# Designing a minibinder for a Kineosporia oxidoreductase

The target is a nitroreductase family deazaflavin-dependent oxidoreductase from Kineosporia.

Target sequence: MAESSTAPASEIADNLQTIEGFRAGRDGLGGFFPRSALLLLTTTGARSGQERTWPVVRFVIDGRLSVVGSAAGRDQHPAWYHNLLVNPQVVVEQWVDDVYESFSAVATVAAPQERDALWAEVIRQNPNFAGYPAMTTRTLPIVFLNRL

Starting binder sequence: SFKSLKEEVEELVKETKEDLAEMRFMLRAGIASEEEKKEMKVMLAAIKERLRNKGATVFEEILESGDPEAKEELKKMLAALVELFSQIEELEKQ

Co-folded model of the target and the binder:
């Protein structure tokens, strides 16, 4: 097997197709995105009350399931972050050790001192995050997803 | 000056292409020792991890972008990372 996947980039950004593939147990793009590297985060809209599901990079920081509101260093927080500030109960879907899980969680934002202490661990797990603080004046949040 | 996500992806792509070209040359020219081949496998695994991490960031940006032109540019960046990942997997089979 030596071929590139057919036009995979044009299909990656289809949120619905990505969510459907994740739930069916497929790794994305021939294993480029193993299903364990992401989680699905379902938030309730801060204004609309509508649920929306986001594929988000999965972190485990000090044994705690986490997501990071990096938005690639943009000045605006990602929309899911705004949603969970208002509606902190979320639904998490993940694959761990080939086992699919779906559970309710309470999102808690790391306090400033805790976030600063843990940022080195974020960088250790994904060195690409090292440059993001310099791209913006906002503090990039670490959010813990505490299983109910 | 700020290093944009685009600049970071372009830099990673360039560095990866250079590393792969060097490894392919050493393997095809027959000048890689068995120890160097083992070290190449470790390096390839590390490069794959960097590509995945950067790709996950690009993917999150695609999902959050409301601008079709920005989204299309991000998709091209992701396609480049995926292509290099595939090339590494082919090299690992050799």
């Amino acid at each position: 097997m030596a071929e590139s996947s057919t036009a995979p980039a044009s299909e990656i950004a289809d949120n619905l197709q990505t969510i459907e593939g994740f739930r069916a147990g497929r790794d994305g793009l021939g294993g480029f995105f193993p299903r364990s590297a992401l989680l699905l985060l379902t938030t309730t809209g801060a204004r609309s009350g509508q649920e929306r599901t986001w594929p988000v990079v999965r972190f485990v920081i000090d044994g705690r399931l986490s997501v990071v509101g990096s938005a690639a260093g943009r000045d605006q927080h990602p929309a899911w972050y705004h949603n969970l500030l208002v509606n902190p109960q979320v639904v998490v879907e993940q694959w761990v050790d080939d086992v699919y899980e779906s559970f309710s969680a309470v999102a808690t934002v790391a306090a400033p001192q805790e976030r600063d202490a843990l940022w080195a661990e974020v960088i250790r797990q994904n060195p690409n995050f090292a440059g993001y603080p310099a791209m913006t004046t906002r503090t990039l949040p670490i959010v813990f997803l505490n299983r109910l | 000056s700020f290093k944009s996500l685009k600049e970071e992806v372009e830099e990673l792509v360039k560095e990866t292409k250079e590393d792969l070209a060097e490894m392919r040359f050493m393997l095809r020219a027959g000048i890689a020792s068995e120890e160097e081949k083992k070290e190449m496998k470790v390096m390839l695994a590390a490069i794959k991890e960097r590509l995945r991490n950067k790709g996950a960031t690009v993917f999150e940006e695609i999902l959050e972008s409301g601008d079709p032109e920005a989204k299309e540019e991000l998709k091209k960046m992701l396609a480049a990372l995926v292509e290099l990942f595939s090339q590494i997997e082919e090299l690992e089979k050799q």

All structures and binding changes here come from a computational model that judges predicted interfaces, and none is measured.

1. What does T57Y/E61Y do to the starting design, our first reference? Binder T57 touches target A72 and hydrogen-bonds to Y132, while binder E61 touches A72 and forms a salt bridge with target R74. Predicted affinity decreases, and the pair is dropped. The model cannot place this candidate reliably, perhaps because two bulky rings crowd the site.

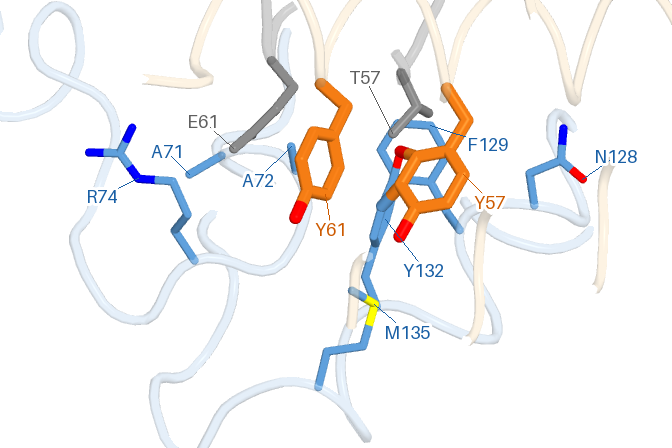
T57Y/E61Y near target A72, R74 and Y132, with old side chains in gray, new ones in orange and target residues in blue. Each close-up shows one of several predicted models, with close polar atoms joined by dashes; only those that persist from model to model count as bonds in the text.

2. What about T57S alone, which keeps the hydroxyl that bonds to target Y132 but removes a methyl group? This candidate comes out behind in the prediction, so T57 stays. No dependable binding arrangement emerges, though threonine's packing against target A72 may matter in this setting.

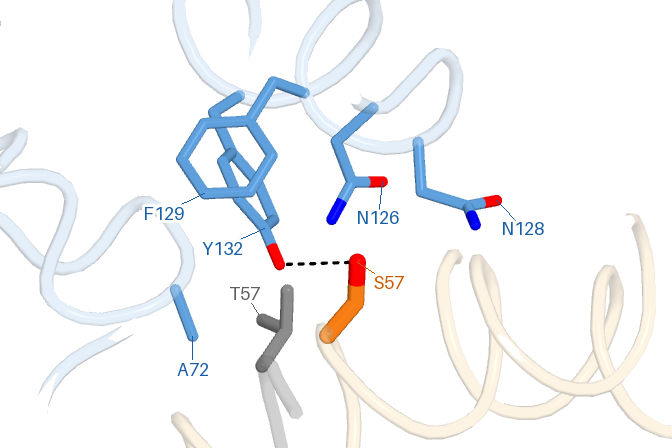
T57S beside target A72, N128 and Y132.

3. How does L5F fare on the binder's first helix, where leucine only grazes target A72? Predicted affinity is about the same, and the reference stands. The ring rests against target A72 and Y132, but binder E64 loses its salt bridge to target R74. The gains and losses may cancel.

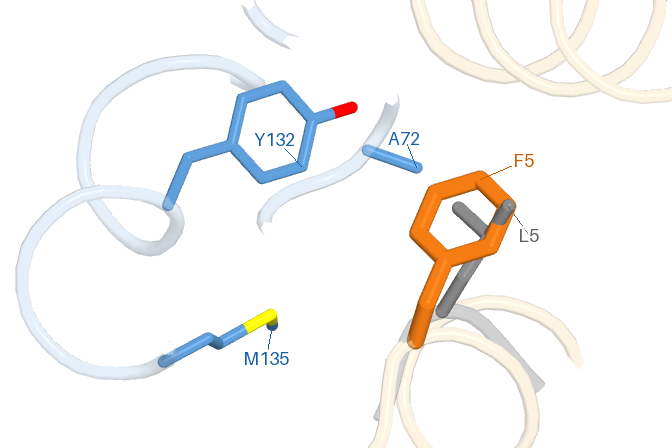
L5F with target A72, Y132 and M135.

4. And the same exchange on the second helix, L63F, where leucine lies against target N15 and P55? This candidate is expected to be a stronger binder and becomes the reference. F63 keeps both contacts, reaches target T18 and makes a backbone hydrogen bond to target R52. The broad ring probably covers this patch more fully, and the gain comes even though binder E64 loses its salt bridge.

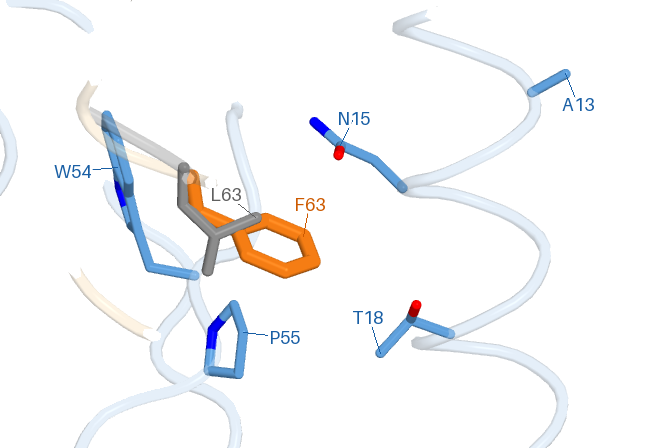
L63F among target N15, T18 and P55.

5. What follows from F63L/F85G, which takes one ring away from target N15, T18 and P55 and another from target F32? Predicted affinity is far lower, so both phenylalanines stay. There is no trustworthy placement to inspect. Undoing L63F presumably explains part of the loss, and glycine may add to it by giving up the F32 contact and loosening the binder's third helix.

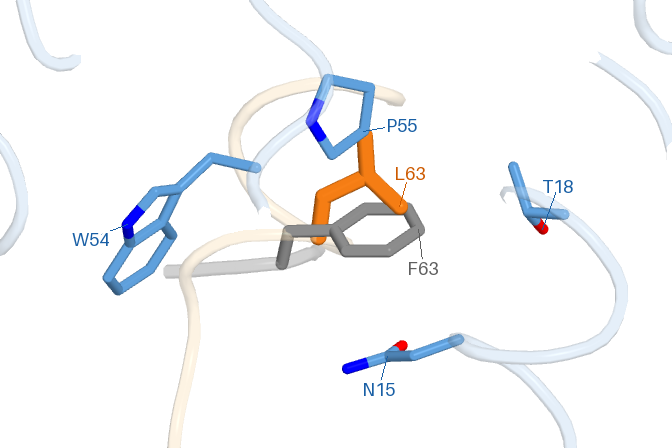
F63L, laid onto the earlier design's pose, with target N15, T18, W54 and P55.

6. How does the complex respond to E61D/E64K? Binder E61 touches target A71 and A72 and pairs with R74, while binder E64 contacts target W54, P78 and A79, bonding to the A79 backbone. The pair is predicted to destabilize the complex greatly and is discarded. The binder's position becomes uncertain. Aspartate may be too short to reach R74, and lysine may be repelled by it, but the two effects cannot be separated.

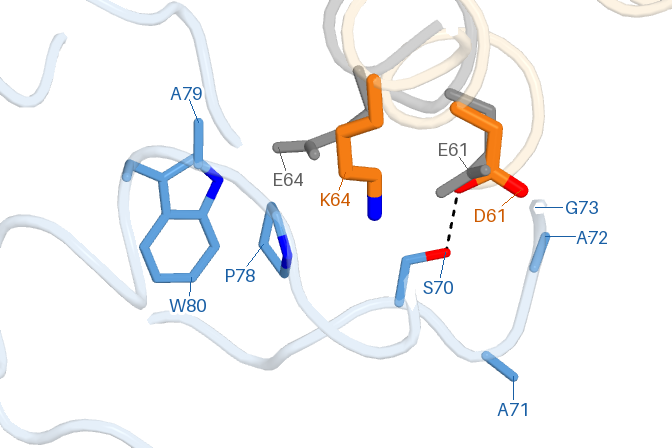
E61D/E64K near target A71, A72, P78 and W80.

7. What happens with F63I/L81F, given that binder F63 covers target N15, T18 and P55, and binder L81 just brushes target F32? The candidate is expected to be a weaker binder and is set aside. F81 settles against F32, while I63 touches target W54 and P55 but leaves N15 and T18. Binder K54 also loses its hydrogen bond to target N128. A compact, branched side chain may be unable to span the patch that the ring covers.

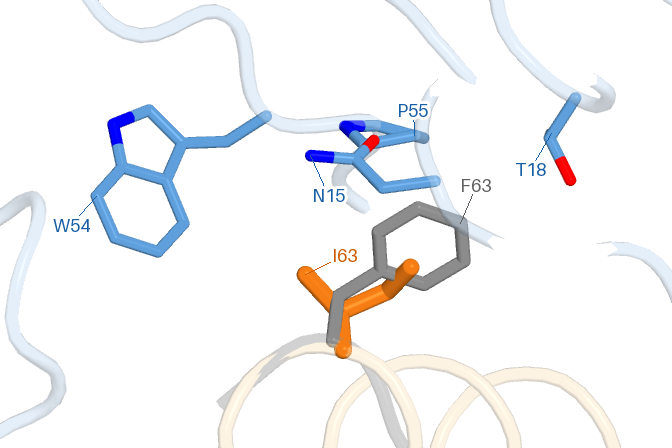
F63I with target N15, T18, W54 and P55.

8. What of E8Q/F63M, which neutralizes a glutamate skimming target N128, Y132 and M135, and replaces the ring on target N15, T18 and P55 with a flexible chain? Predicted affinity decreases, leaving the reference in place. Q8 remains peripheral, and M63 holds N15 and P55 without T18 or the backbone hydrogen bond. Position 63 is the likelier cause, although E8Q is not tested alone.

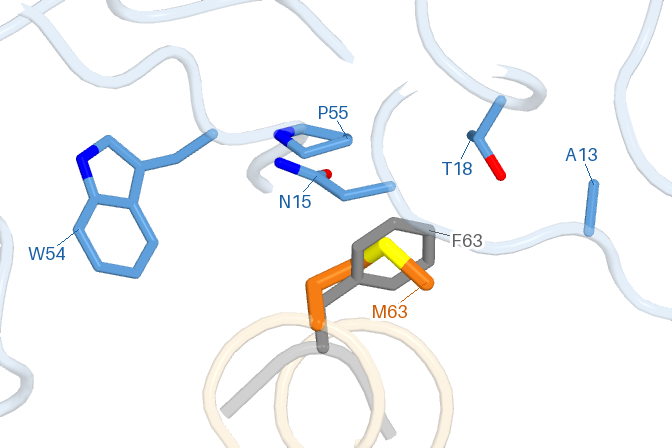
F63M beside target N15, T18 and P55.

9. What does L5R do, putting a charge where leucine touches target A72? It comes out behind in the prediction and is not kept. R5 bonds to the A72 backbone and reaches target M135, but also lies against the positively charged target R74. Repulsion, together with the loss of hydrogen bonds from binder K54 and T57 to target N128, plausibly outweighs the added contacts.

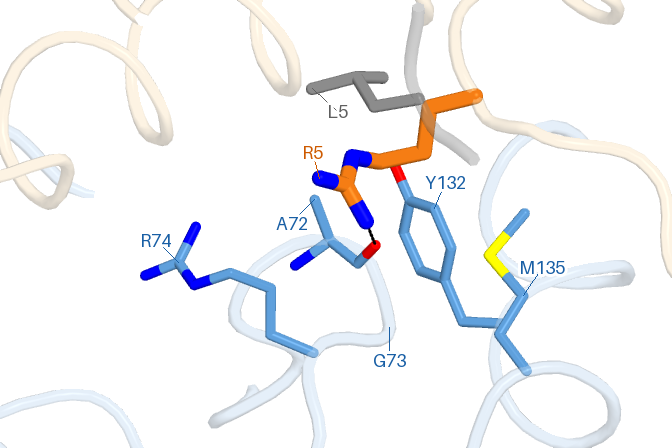
L5R near target A72, R74 and M135.

10. Where does E60P/E61T lead? Binder E60 lies against target V56 and V57 and bonds to the V57 backbone, while binder E61 touches target A71 and A72 and bridges to R74. Predicted affinity decreases sharply, and both glutamates stay. The binder shifts, and the new residues hardly reach the target. Proline probably distorts the helix, and neither new side chain can reproduce the long polar link it replaces.

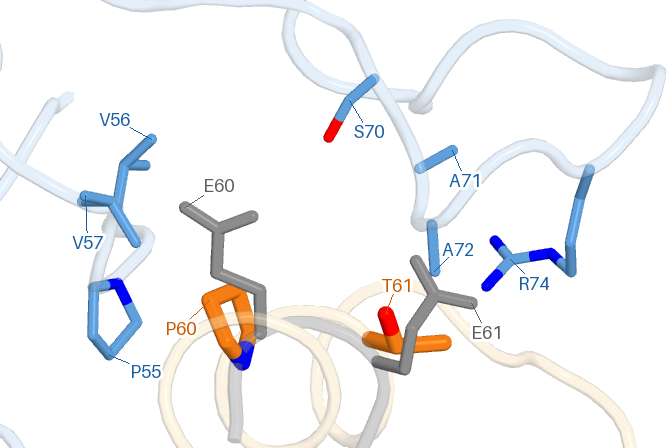
E60P/E61T with target V56, V57, A72 and R74.

11. How about K3W/E60H, replacing a lysine at the fringe of target M135 and the glutamate bonded to the target's V57 backbone? This candidate is expected to be a much weaker binder and goes no further. The model settles on no reliable arrangement. Histidine may lack the reach or geometry for that bond, though the bulky tryptophan could share the blame.

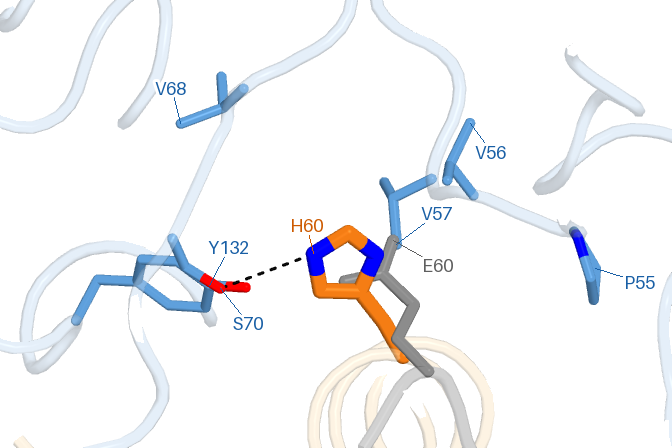
E60H beside target P55, V56 and V57.

12. What comes of A56L/T57S? Binder A56 touches target F33, and binder T57 touches target A72 while bonding to N128 and Y132. Predicted affinity increases, and both substitutions enter the reference. L56 extends from F33 to target A37, L38 and V57, while S57 keeps both hydrogen bonds. Since T57S alone is unfavorable in the starting design, filling this hydrophobic patch with leucine is the likelier benefit, though A56L is not tested separately.

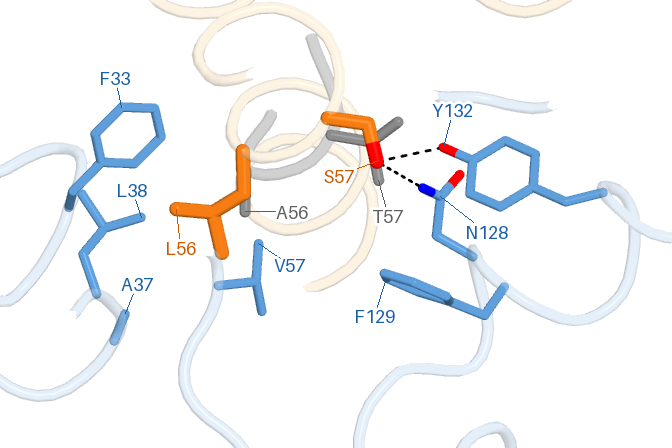
A56L/T57S among target F33, A37, L38, N128 and Y132.

13. What is the effect of N53V/F63H, where the asparagine meets target N126 and the ring now spans target A13, N15, T18 and P55? The candidate comes out far behind in the prediction and is dropped. V53 touches target N128 instead, H63 retains only N15, and binder L56 and F59 lose some packing. A smaller, more polar ring seems a poor match here, although N53V may contribute.

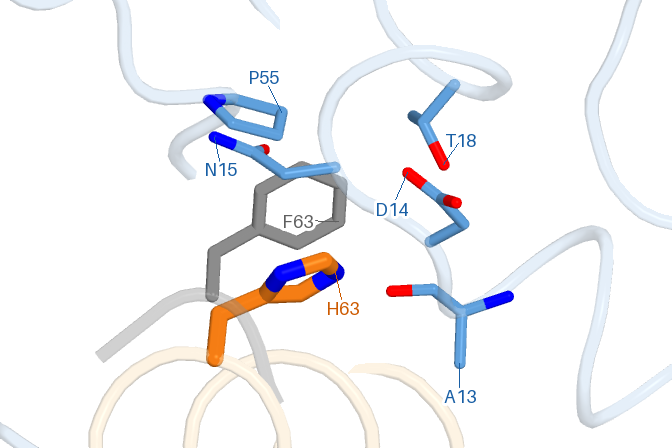
F63H with target A13, N15, T18 and P55.

14. Does K54R matter, keeping the charge of a lysine that lies against target N128 and hydrogen-bonds to it? It is predicted to destabilize the complex, so lysine stays. R54 still touches N128 but bonds to target Y132 instead, and binder F63 loses target A13. The choice of hydrogen-bond partner may matter even when the charge is unchanged.

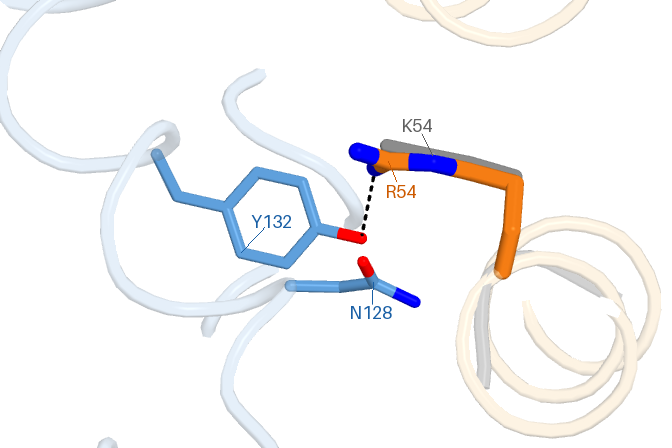
K54R beside target N128 and Y132.

15. What does L5F/E61L bring, with binder L5 on target A72, and binder E61 on target A71 and A72 and salt-bridged to R74? Predicted affinity is essentially unchanged, and the reference holds. F5 reaches target A72, Y132 and M135, and L61 keeps the packing without the salt bridge. Binder S1 gains backbone hydrogen bonds to target G73 and M135, while binder F2 loses its packing. These exchanges may balance out.

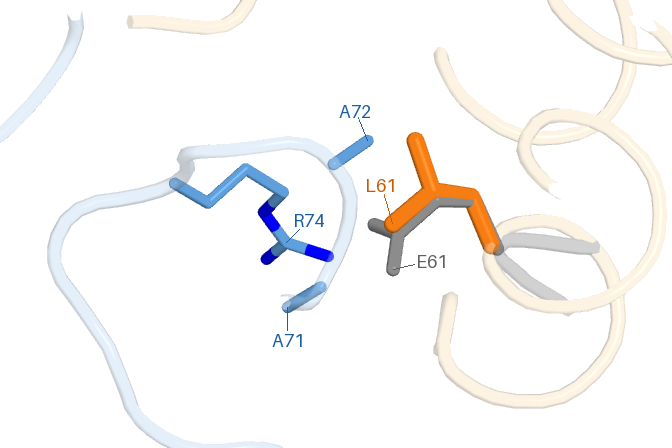
E61L near target A71, A72 and R74.

16. And L5F/E60Q, changing that same leucine on target A72 along with the glutamate that touches target V56 and bonds to the V57 backbone? Predicted affinity is higher, and this candidate becomes the reference. Q60 preserves the V56 contact and the backbone bond, while the first helix makes the same new contacts as in the previous candidate. A neutral amide may be easier to bury than a carboxylate. Alternatively, F5 may help in this background, with E61L masking its benefit before, so neither substitution earns sole credit.

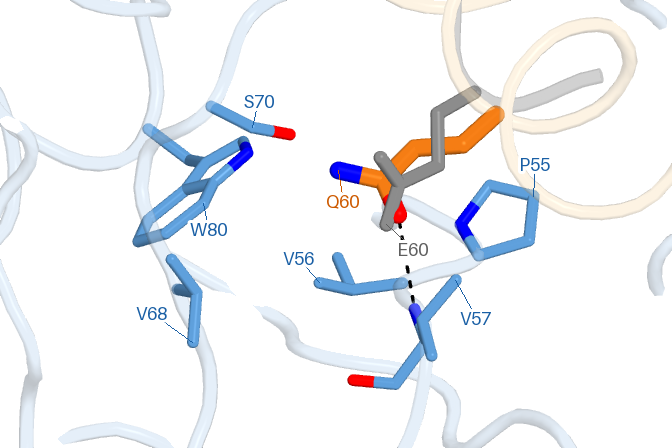
E60Q with target V56, V57, V68 and W80.

The best design overall carries L5F/A56L/T57S/E60Q/L63F and is expected to be a far stronger binder than the starting design.

Final binder sequence: SFKSFKEEVEELVKETKEDLAEMRFMLRAGIASEEEKKEMKVMLAAIKERLRNKGLSVFQEIFESGDPEAKEELKKMLAALVELFSQIEELEKQ

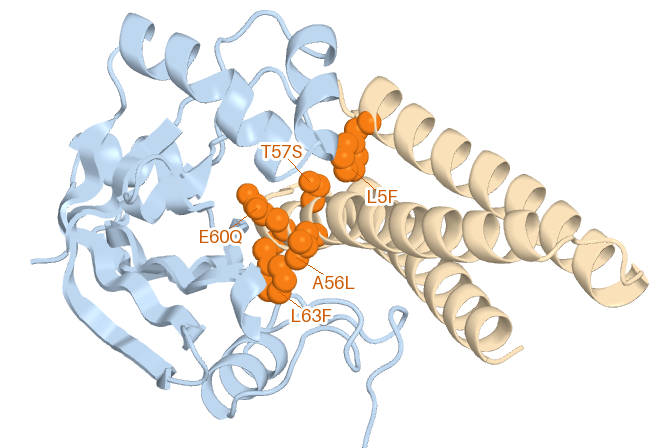
The whole final complex, with the target in pale blue, the binder in pale orange and side chains that differ from the start as orange spheres.

So what does this target want from a binder? The predictions favor an interface carried by the second helix, with substantial hydrophobic side chains along one edge. Binder L56 meets target F33, A37 and L38, binder F59 lies among target T18, L29, F33, L38 and P55, and binder F63 covers target A13, T18 and P55. Phenylalanine at 63 has the clearest support, since it improves on leucine by itself, and candidates with isoleucine, methionine or histidine there all fall behind, albeit each with a second substitution.

Beside these, the predictions favor polar side chains of the right reach: binder K54 for target N128, a small hydroxyl-bearing residue at 57 for target N128 and Y132, and glutamine or glutamate at 60 for the target's V57 backbone. Binder E61 pairs with target R74, though leucine is tolerated there alongside L5F, and binder E64 bonds to target W80. On the flanks, binder F5 covers target A72, Y132 and M135, while binder V82 and F85 rest on target F32.

The predictions argue against arginine at binder position 5, close to target R74, and at binder position 54. With less certainty, because they appear only in pairs, they also disfavor proline or histidine at 60, tyrosines at 57 and 61, short side chains at 61, lysine at 64 and glycine at 85.